# A minibinder against the cysteine patch of a VapC toxin

The most distinctive residue at this site was a cysteine, sitting at the end of a target helix among lysines and an arginine. The target was a VapC family toxin from a type II toxin-antitoxin system of an Ignavibacteria bacterium, and the binder was a helical miniprotein of 63 residues.

Target sequence: MQNILLDTHALLWFDQEPERFSPRVKKALCRKSATIFVSPVSLYELQRKLEIGKLPQAARLLENIDRRMVDYDFRFLPITARHAIVAARLDWDHRDPFDRLLVAQATEENCTIVSADQRFSQAGIHVMW

Starting binder: GEAEQQALADRSFQPDRDVRLAAYIEVLEMLKRPGLTGNELRRLRFAAKVFELEEARAAEAAR

Computed backbone of the complex, before any changes:
Amino acid sequence: MQNILLDTHALLWFDQEPERFSPRVKKALCRKSATIFVSPVSLYELQRKLEIGKLPQAARLLENIDRRMVDYDFRFLPITARHAIVAARLDWDHRDPFDRLLVAQATEENCTIVSADQRFSQAGIHVMW
Amino acid sequence: GEAEQQALADRSFQPDRDVRLAAYIEVLEMLKRPGLTGNELRRLRFAAKVFELEEARAAEAAR
Repeated sequence: MQNILLDTHALLWFDQEPERFSPRVKKALCRKSATIFVSPVSLYELQRKLEIGKLPQAARLLENIDRRMVDYDFRFLPITARHAIVAARLDWDHRDPFDRLLVAQATEENCTIVSADQRFSQAGIHVMW
Repeated sequence: GEAEQQALADRSFQPDRDVRLAAYIEVLEMLKRPGLTGNELRRLRFAAKVFELEEARAAEAAR
């Protein structure tokens, strides 16, 4: 069983430019044993960027997000109280609270993060791109 | 089987378009079969969607 958590940009790539993933990531997303998660943190980040005029391409994804999750066979990965506490305690000098929550979720739920940002590997979780 | 489906996924993501097209045709044929599990549907649909989006973007770029 492999749990995969898409970071915010990976979610957009999947939706709009899936050919940009490496063959390794495409194969991982296509494995029988893979469960693919999206965090509510990423939806918050996308909606905020859309509201301030950044990433207008996110509108298409967000307008029909529940349907897209079904069509893509993705699961939301809920944020728990434990995730919040773990994120605050991370021994990691990266201060972005959204990234810290993603790391906490990945740590607690044994996920590999799909992300181009290699700083996630510095937090002690598996990253692929 | 499992190994066959993984090999099909591997061919679906090769750089050679003719290889990817052949895999896509196989994916479409497999999608016609009855009794697919939700997991099988996810994997086959993802491979098909990737190819279809690659082709649509190539056609748009060619215009």

All structures here were predicted, and every effect on binding was computed from those models rather than measured. Each mutant carried one edit and was compared with the working design, meaning the best binder up to that point.

## Around Cys30 and the edges of the site

F13E replaced a phenylalanine in the binder's first helix that lay against the target's Lys26, Lys27 and Cys30. The edit was expected to lower affinity sharply, and the starting binder remained the working design. The mutant could not be placed on the target with any confidence. Glutamate might look like a natural partner for lysines, but the ring probably relied on their greasy stems, which a carboxylate covers poorly.

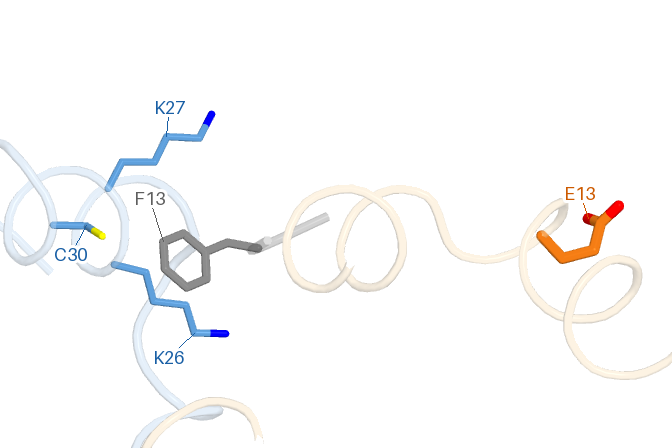
F13E laid onto the earlier design's pose near Lys26, Lys27 and Cys30, with the old side chain in gray, the new one in orange and target residues in blue. In every panel, a dashed line is a polar contact in that particular model; the text goes by what most predictions agree on, which may be fewer bonds.

K49E reversed the charge of a helix 3 lysine that only grazed the target's Tyr72. Predicted binding held steady, and the edit was not kept. Glu49 rested on the target's Pro18, while binder Asn39 lost its hold on target Lys32 and binder Arg57 came close to the like-charged target Arg20. The lysine was apparently contributing little in this pose, or the gains and losses cancelled.

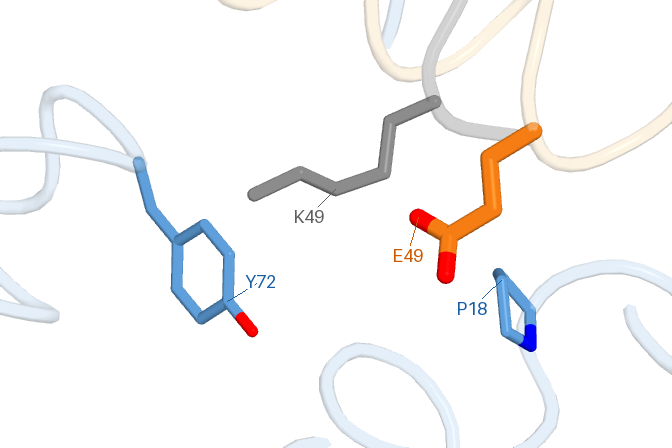
K49E with the target's Pro18 and Tyr72.

A9L enlarged a helix 1 alanine that sat against the target's Cys30. In the models this mutant engaged the target far more strongly, and it became the working design. Yet Leu9 hardly reached Cys30, so the contacts did not explain the gain. Leucine may have supported the binder's own helical packing.

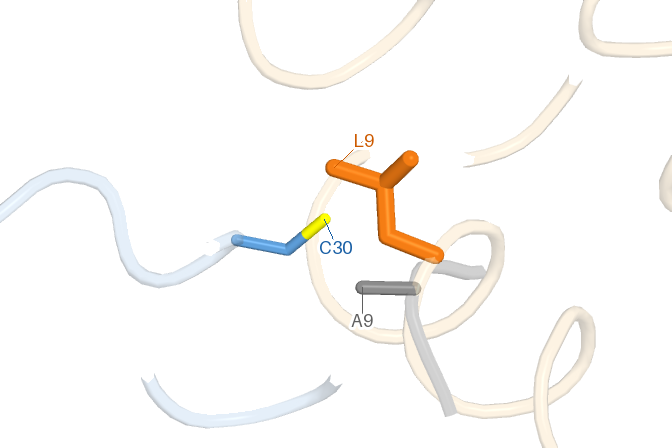
A9L beside the target's Cys30.

G38P changed a glycine near the start of helix 3 that just brushed the target's Asp73. It was expected to raise affinity and was carried forward with A9L. Pro38 settled against Asp73. Proline is well tolerated in the first turn of a helix, and it plausibly stiffened this end while offering some surface to the target.

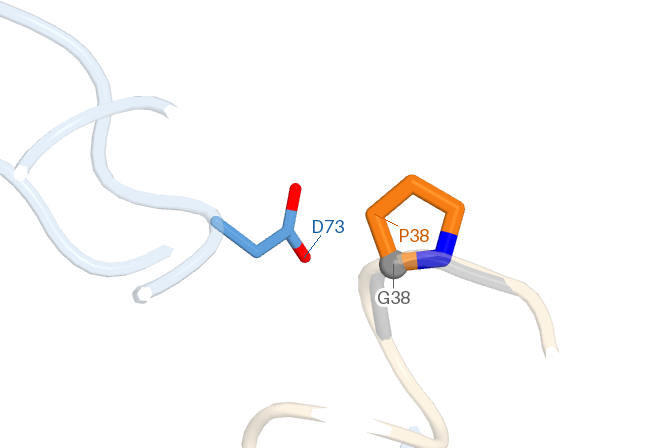
G38P beside the target's Asp73.

## The ends of helix 3

L53M altered a leucine, late in helix 3, that covered the target's Pro18 and Glu19. Computed binding stayed about level, so the leucine was retained. Met53 kept the contact with Glu19 but not with Pro18. A flexible hydrophobic side chain of similar size seemed an adequate substitute here.

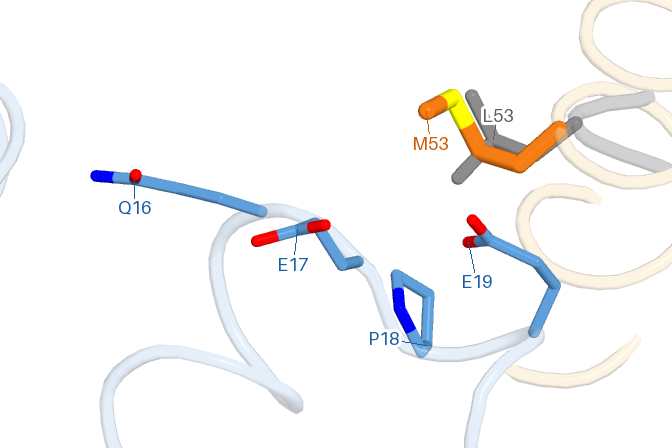
L53M with the target's Gln16, Glu17, Pro18 and Glu19.

N39Y replaced an asparagine, early in the same helix, that leaned on the target's Lys32 and hydrogen-bonded to its backbone. The mutant was predicted to bind much less strongly and was dropped. Tyr39 still made a backbone hydrogen bond to Lys32 and also reached target Arg31. However, binder Glu2 lost a salt bridge with Lys32, Pro38 came off target Asp73, and Arg43 came off Arg31. The bulky ring probably disturbed its neighbours' fit around this loop.

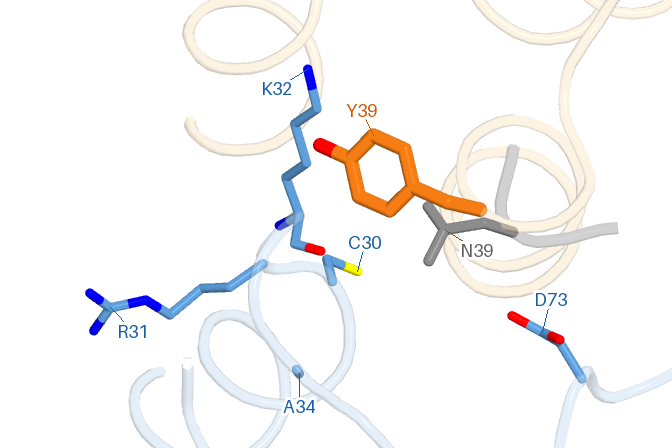
N39Y with the target's Cys30, Arg31, Lys32, Ala34 and Asp73.

L53V shortened the leucine lying over the target's Pro18 and Glu19. The edit was expected to lower affinity, and Leu53 stayed. Valine kept only the Glu19 contact, but so had methionine without penalty, so losing Pro18 could not be the whole explanation. Valine's shorter reach, or the poorer fit of a beta-branched residue in a helix, was a likelier cause.

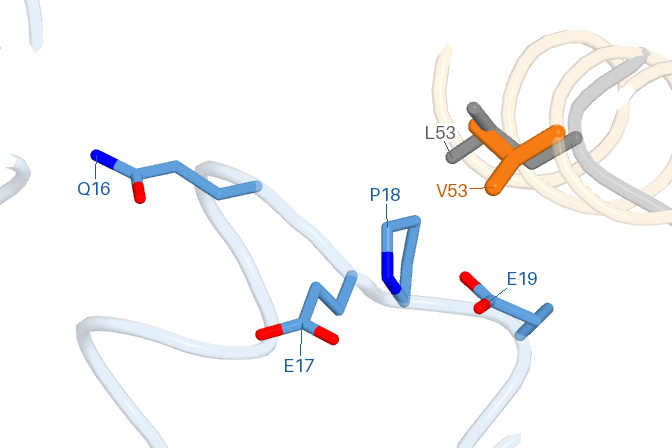
L53V with the target's Gln16, Glu17, Pro18 and Glu19.

## The rim and the target's Cys30–Lys32 stretch

Q14S trimmed a binder loop glutamine that made only glancing contact with the target's Lys27. Predicted binding was essentially unchanged, and the edit was not adopted. Ser14 had no consistent target contact, which suggested that the glutamine's touch had been worth little.

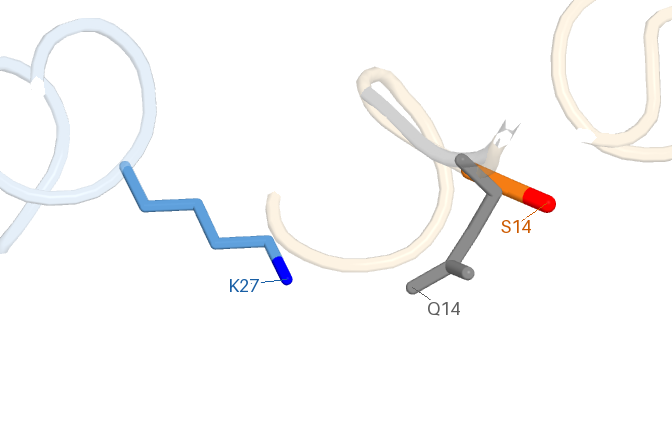
Q14S near the target's Lys27.

Q5R put a positive charge at a helix 1 position with no regular contact with the target. The mutant engaged the target more strongly in the prediction, and Q5R joined A9L and G38P in the working design. Arg5 also stayed clear of the target, and the salt bridge from binder Glu2 to target Lys32 disappeared. The contacts offered no reason for the gain, though an effect within the binder was possible.

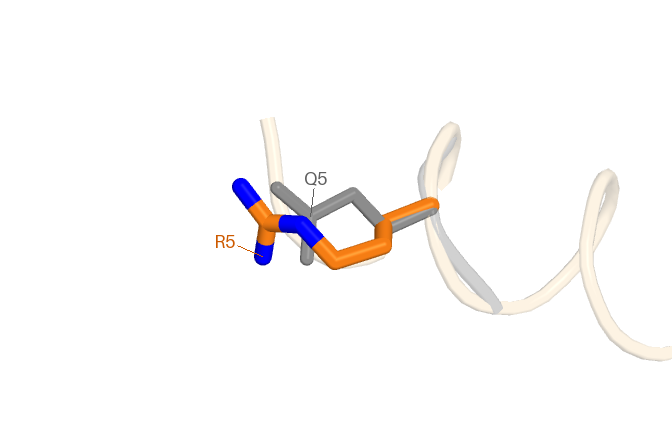
Q5R, with no target residue close enough to be drawn.

R43L replaced a helix 3 arginine that hydrogen-bonded to the backbone of the target's Cys30 and lay along Cys30, Arg31 and Lys32. A large drop in affinity was expected, and the arginine was kept. Leu43 touched the same residues but could not make the hydrogen bond. Binder Pro38 lost its contact with target Asp73, and binder Arg42 traded its Asp73 salt bridge for a bond to the backbone of target Tyr72. Backbone carbonyls at the end of a helix welcome a positive donor, so Arg43 probably fixed the alignment of this region.

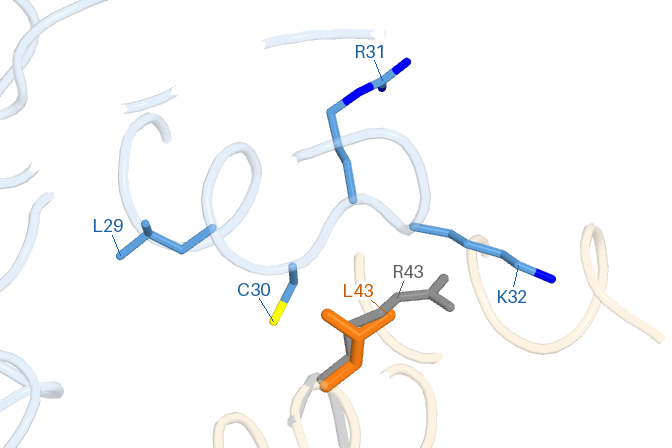
R43L with the target's Leu29, Cys30, Arg31 and Lys32.

L9Q made a polar residue of the leucine that skimmed the target's Cys30. Computed binding deteriorated, so Leu9 remained. Gln9 actually sat more fully against Cys30, while binder Asn39 lost its packing against target Lys32. Both alanine and glutamine touched the cysteine more than leucine did and fared worse, which pointed to hydrophobic bulk, rather than that contact, as the useful feature.

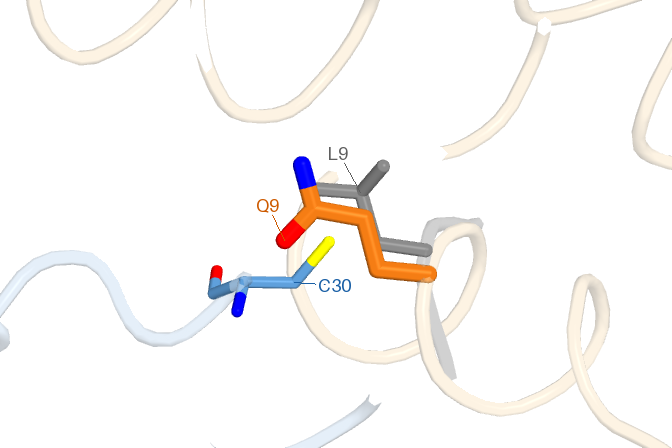
L9Q beside the target's Cys30.

## Helix 2 and the surface over Lys26 and Lys27

I25V removed a methyl group from a helix 2 residue that made no lasting contact with the target. The mutant was modelled as binding about as strongly as the working design, which stayed as it was. Val25 was likewise out of contact, and the binder seemed to absorb this conservative change.

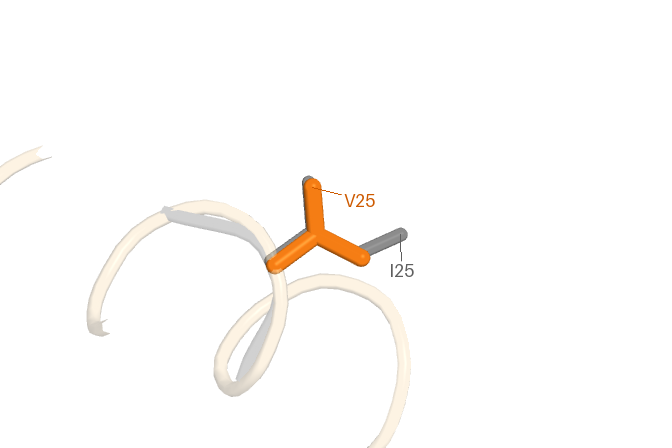
I25V, with no target residue near enough to be shown.

F13L exchanged the ring resting on the target's Lys26, Lys27 and Cys30 for an aliphatic side chain. It was expected to leave affinity intact, and Phe13 was retained. Leu13 gave up Cys30 but still covered both lysines. The position apparently needed a hydrophobic group, though not necessarily an aromatic one.

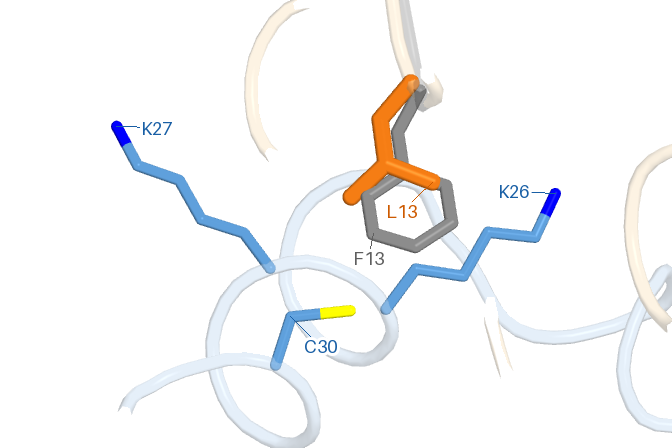
F13L with the target's Lys26, Lys27 and Cys30.

F13E was then tried on the current working design, where Phe13 still contacted the target's Lys26, Lys27 and Cys30. Predicted binding deteriorated severely, and the edit was discarded. As before, no reliable pose emerged. The edits gained in the meantime did not make up for what was probably the loss of an essential hydrophobic contact.

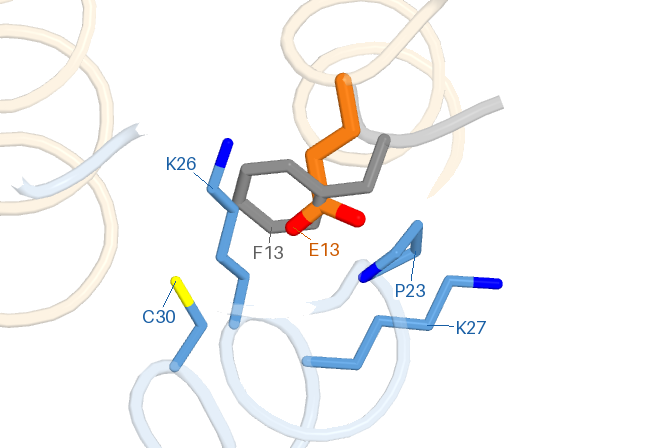
F13E with the target's Pro23, Lys26, Lys27 and Cys30.

## The target's loops at Asp73 and Lys32

R42Y replaced a helix 3 arginine with extensive ties to the target: hydrogen bonds to the backbones of Leu29 and Ala34, packing against Ile36, Tyr72 and Asp73, and a salt bridge with Asp73. The mutant was computed to engage the target far less strongly and was set aside. Tyr42 kept the Leu29 bond and additionally reached target Phe14 and Phe74, but the Ala34 bond and the salt bridge were gone. Binder Asn39 left target Lys32 to bond with Asp73, and Pro38 lost Asp73. Extra aromatic packing seemed a poor trade for a guanidinium group that could satisfy backbone carbonyls and an acid together.

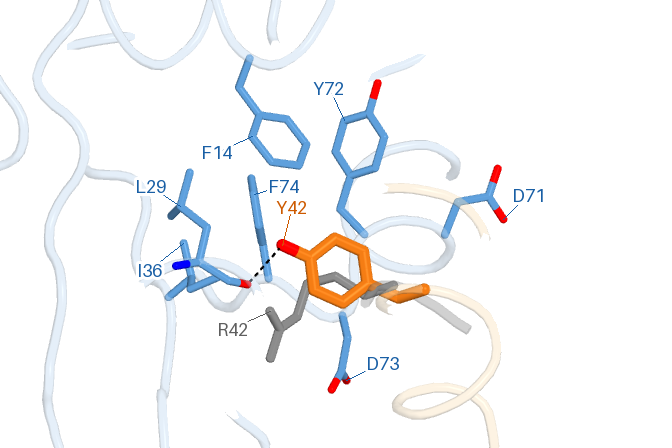
R42Y with the target's Phe14, Leu29, Ile36, Asp71, Tyr72, Asp73 and Phe74.

Q6D introduced an acid at a helix 1 glutamine that lightly touched the target's Cys30, Arg31 and Lys32. The edit was expected to lower affinity and was not kept. Asp6 retained only a faint contact with Lys32, although binder Glu2 regained its salt bridge to that lysine. Aspartate is short and a poor helix former, which may have outweighed any attraction to the basic loop.

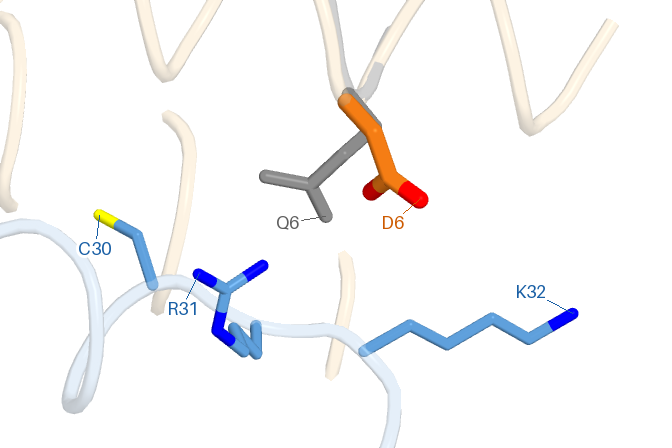
Q6D with the target's Cys30, Arg31 and Lys32.

R43Y put a tyrosine in place of the arginine that bonded to the target's Cys30 backbone and ran alongside Arg31 and Lys32. Predicted binding fell steeply, and Arg43 stayed. The models gave no dependable placement for this mutant. Together with R43L, that suggested that neither a greasy chain nor a rigid phenol could stand in for arginine's flexible, charged donor.

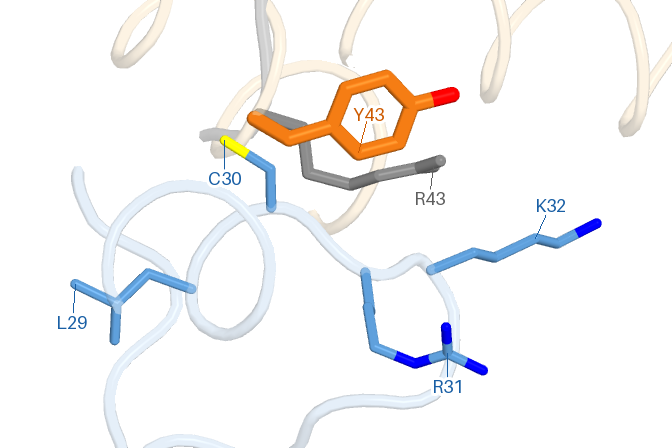
R43Y with the target's Leu29, Cys30, Arg31 and Lys32.

## Beside Asp15 and Pro18

K49L changed a binder lysine that, in the working design, now hydrogen-bonded to the backbone of the target's Asp15 and rested on Pro18. The mutant was predicted to bind far less strongly and was rejected. Leu49 kept the Pro18 contact but lost the hydrogen bond, and a new salt bridge from binder Arg57 to target Glu17 did not compensate. The backbone bond probably mattered. The earlier, neutral K49E was made when the lysine had no such bond to lose, though it also left open that this spot simply preferred a polar residue.

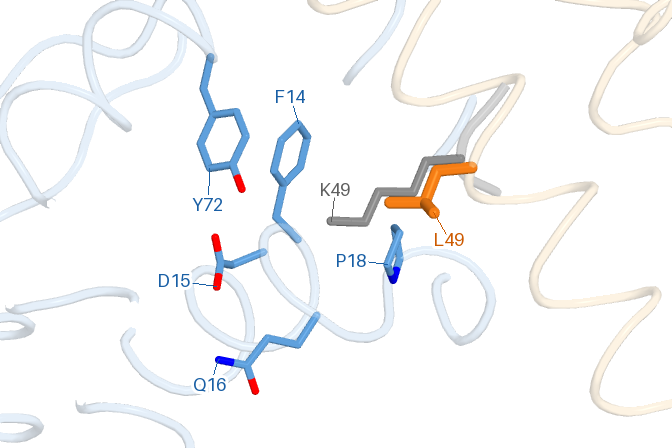
K49L with the target's Phe14, Asp15, Gln16, Pro18 and Tyr72.

K49F placed an aromatic ring at the same lysine, which contacted the target's Asp15 backbone and Pro18. It was expected to lower affinity greatly, leaving the working design unchanged. Like leucine, Phe49 touched Pro18 and offered nothing to Asp15. A larger hydrophobic surface did not appear to replace the polar interaction.

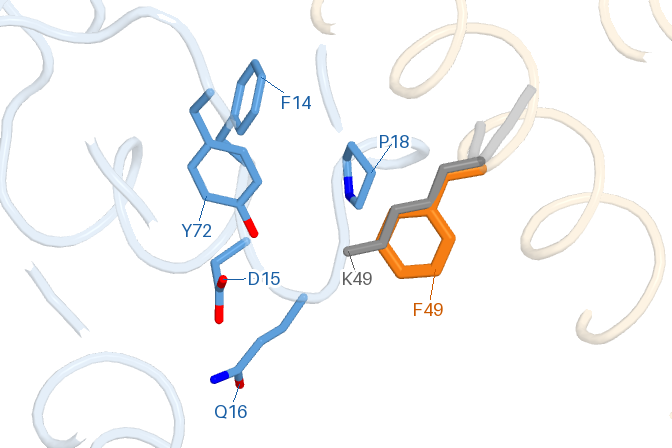
K49F with the target's Phe14, Asp15, Gln16, Pro18 and Tyr72.

## What this target wants from a binder

The best design overall carried Q5R, A9L and G38P. It was predicted to bind far better than the starting binder, with a confidently modelled interface.

Final binder: GEAERQALLDRSFQPDRDVRLAAYIEVLEMLKRPGLTPNELRRLRFAAKVFELEEARAAEAAR

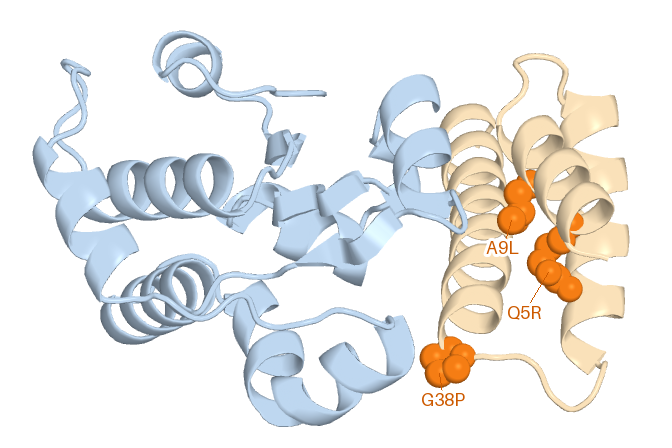
The final complex, with the target in pale blue, the binder in pale orange and the side chains that differ from the start as orange spheres.

The predictions favored a helix 3 that offered positively charged donors to the target's backbone: Arg42 to Leu29 and Ala34, with a salt bridge to Asp73, Arg43 to Cys30, and Lys49 to Asp15. Beside them, they favored a compact Asn39 at the target's Lys32 and Pro38 against Asp73.

Hydrophobic side chains suited the surface between those anchors. The models accepted phenylalanine or leucine at binder position 13, over the target's Lys26 and Lys27, and leucine or methionine at position 53, near Glu19. Binder Phe46 lay against the target's Phe14, Pro18, Phe21, Lys26, Leu29 and Cys30. Val50 packed nearby, and Glu54 and Arg57 paired with the target's Lys26 and Glu19, but none of these positions was varied. Leu9 and Arg5 were favored despite little or no target contact.

The predictions argued against swapping the backbone-binding residues for hydrophobic or aromatic ones, even where the packing survived or grew. They also disfavored valine at position 53, glutamine at position 9, and acids at positions 6 and 13, however inviting the target's nearby lysines looked.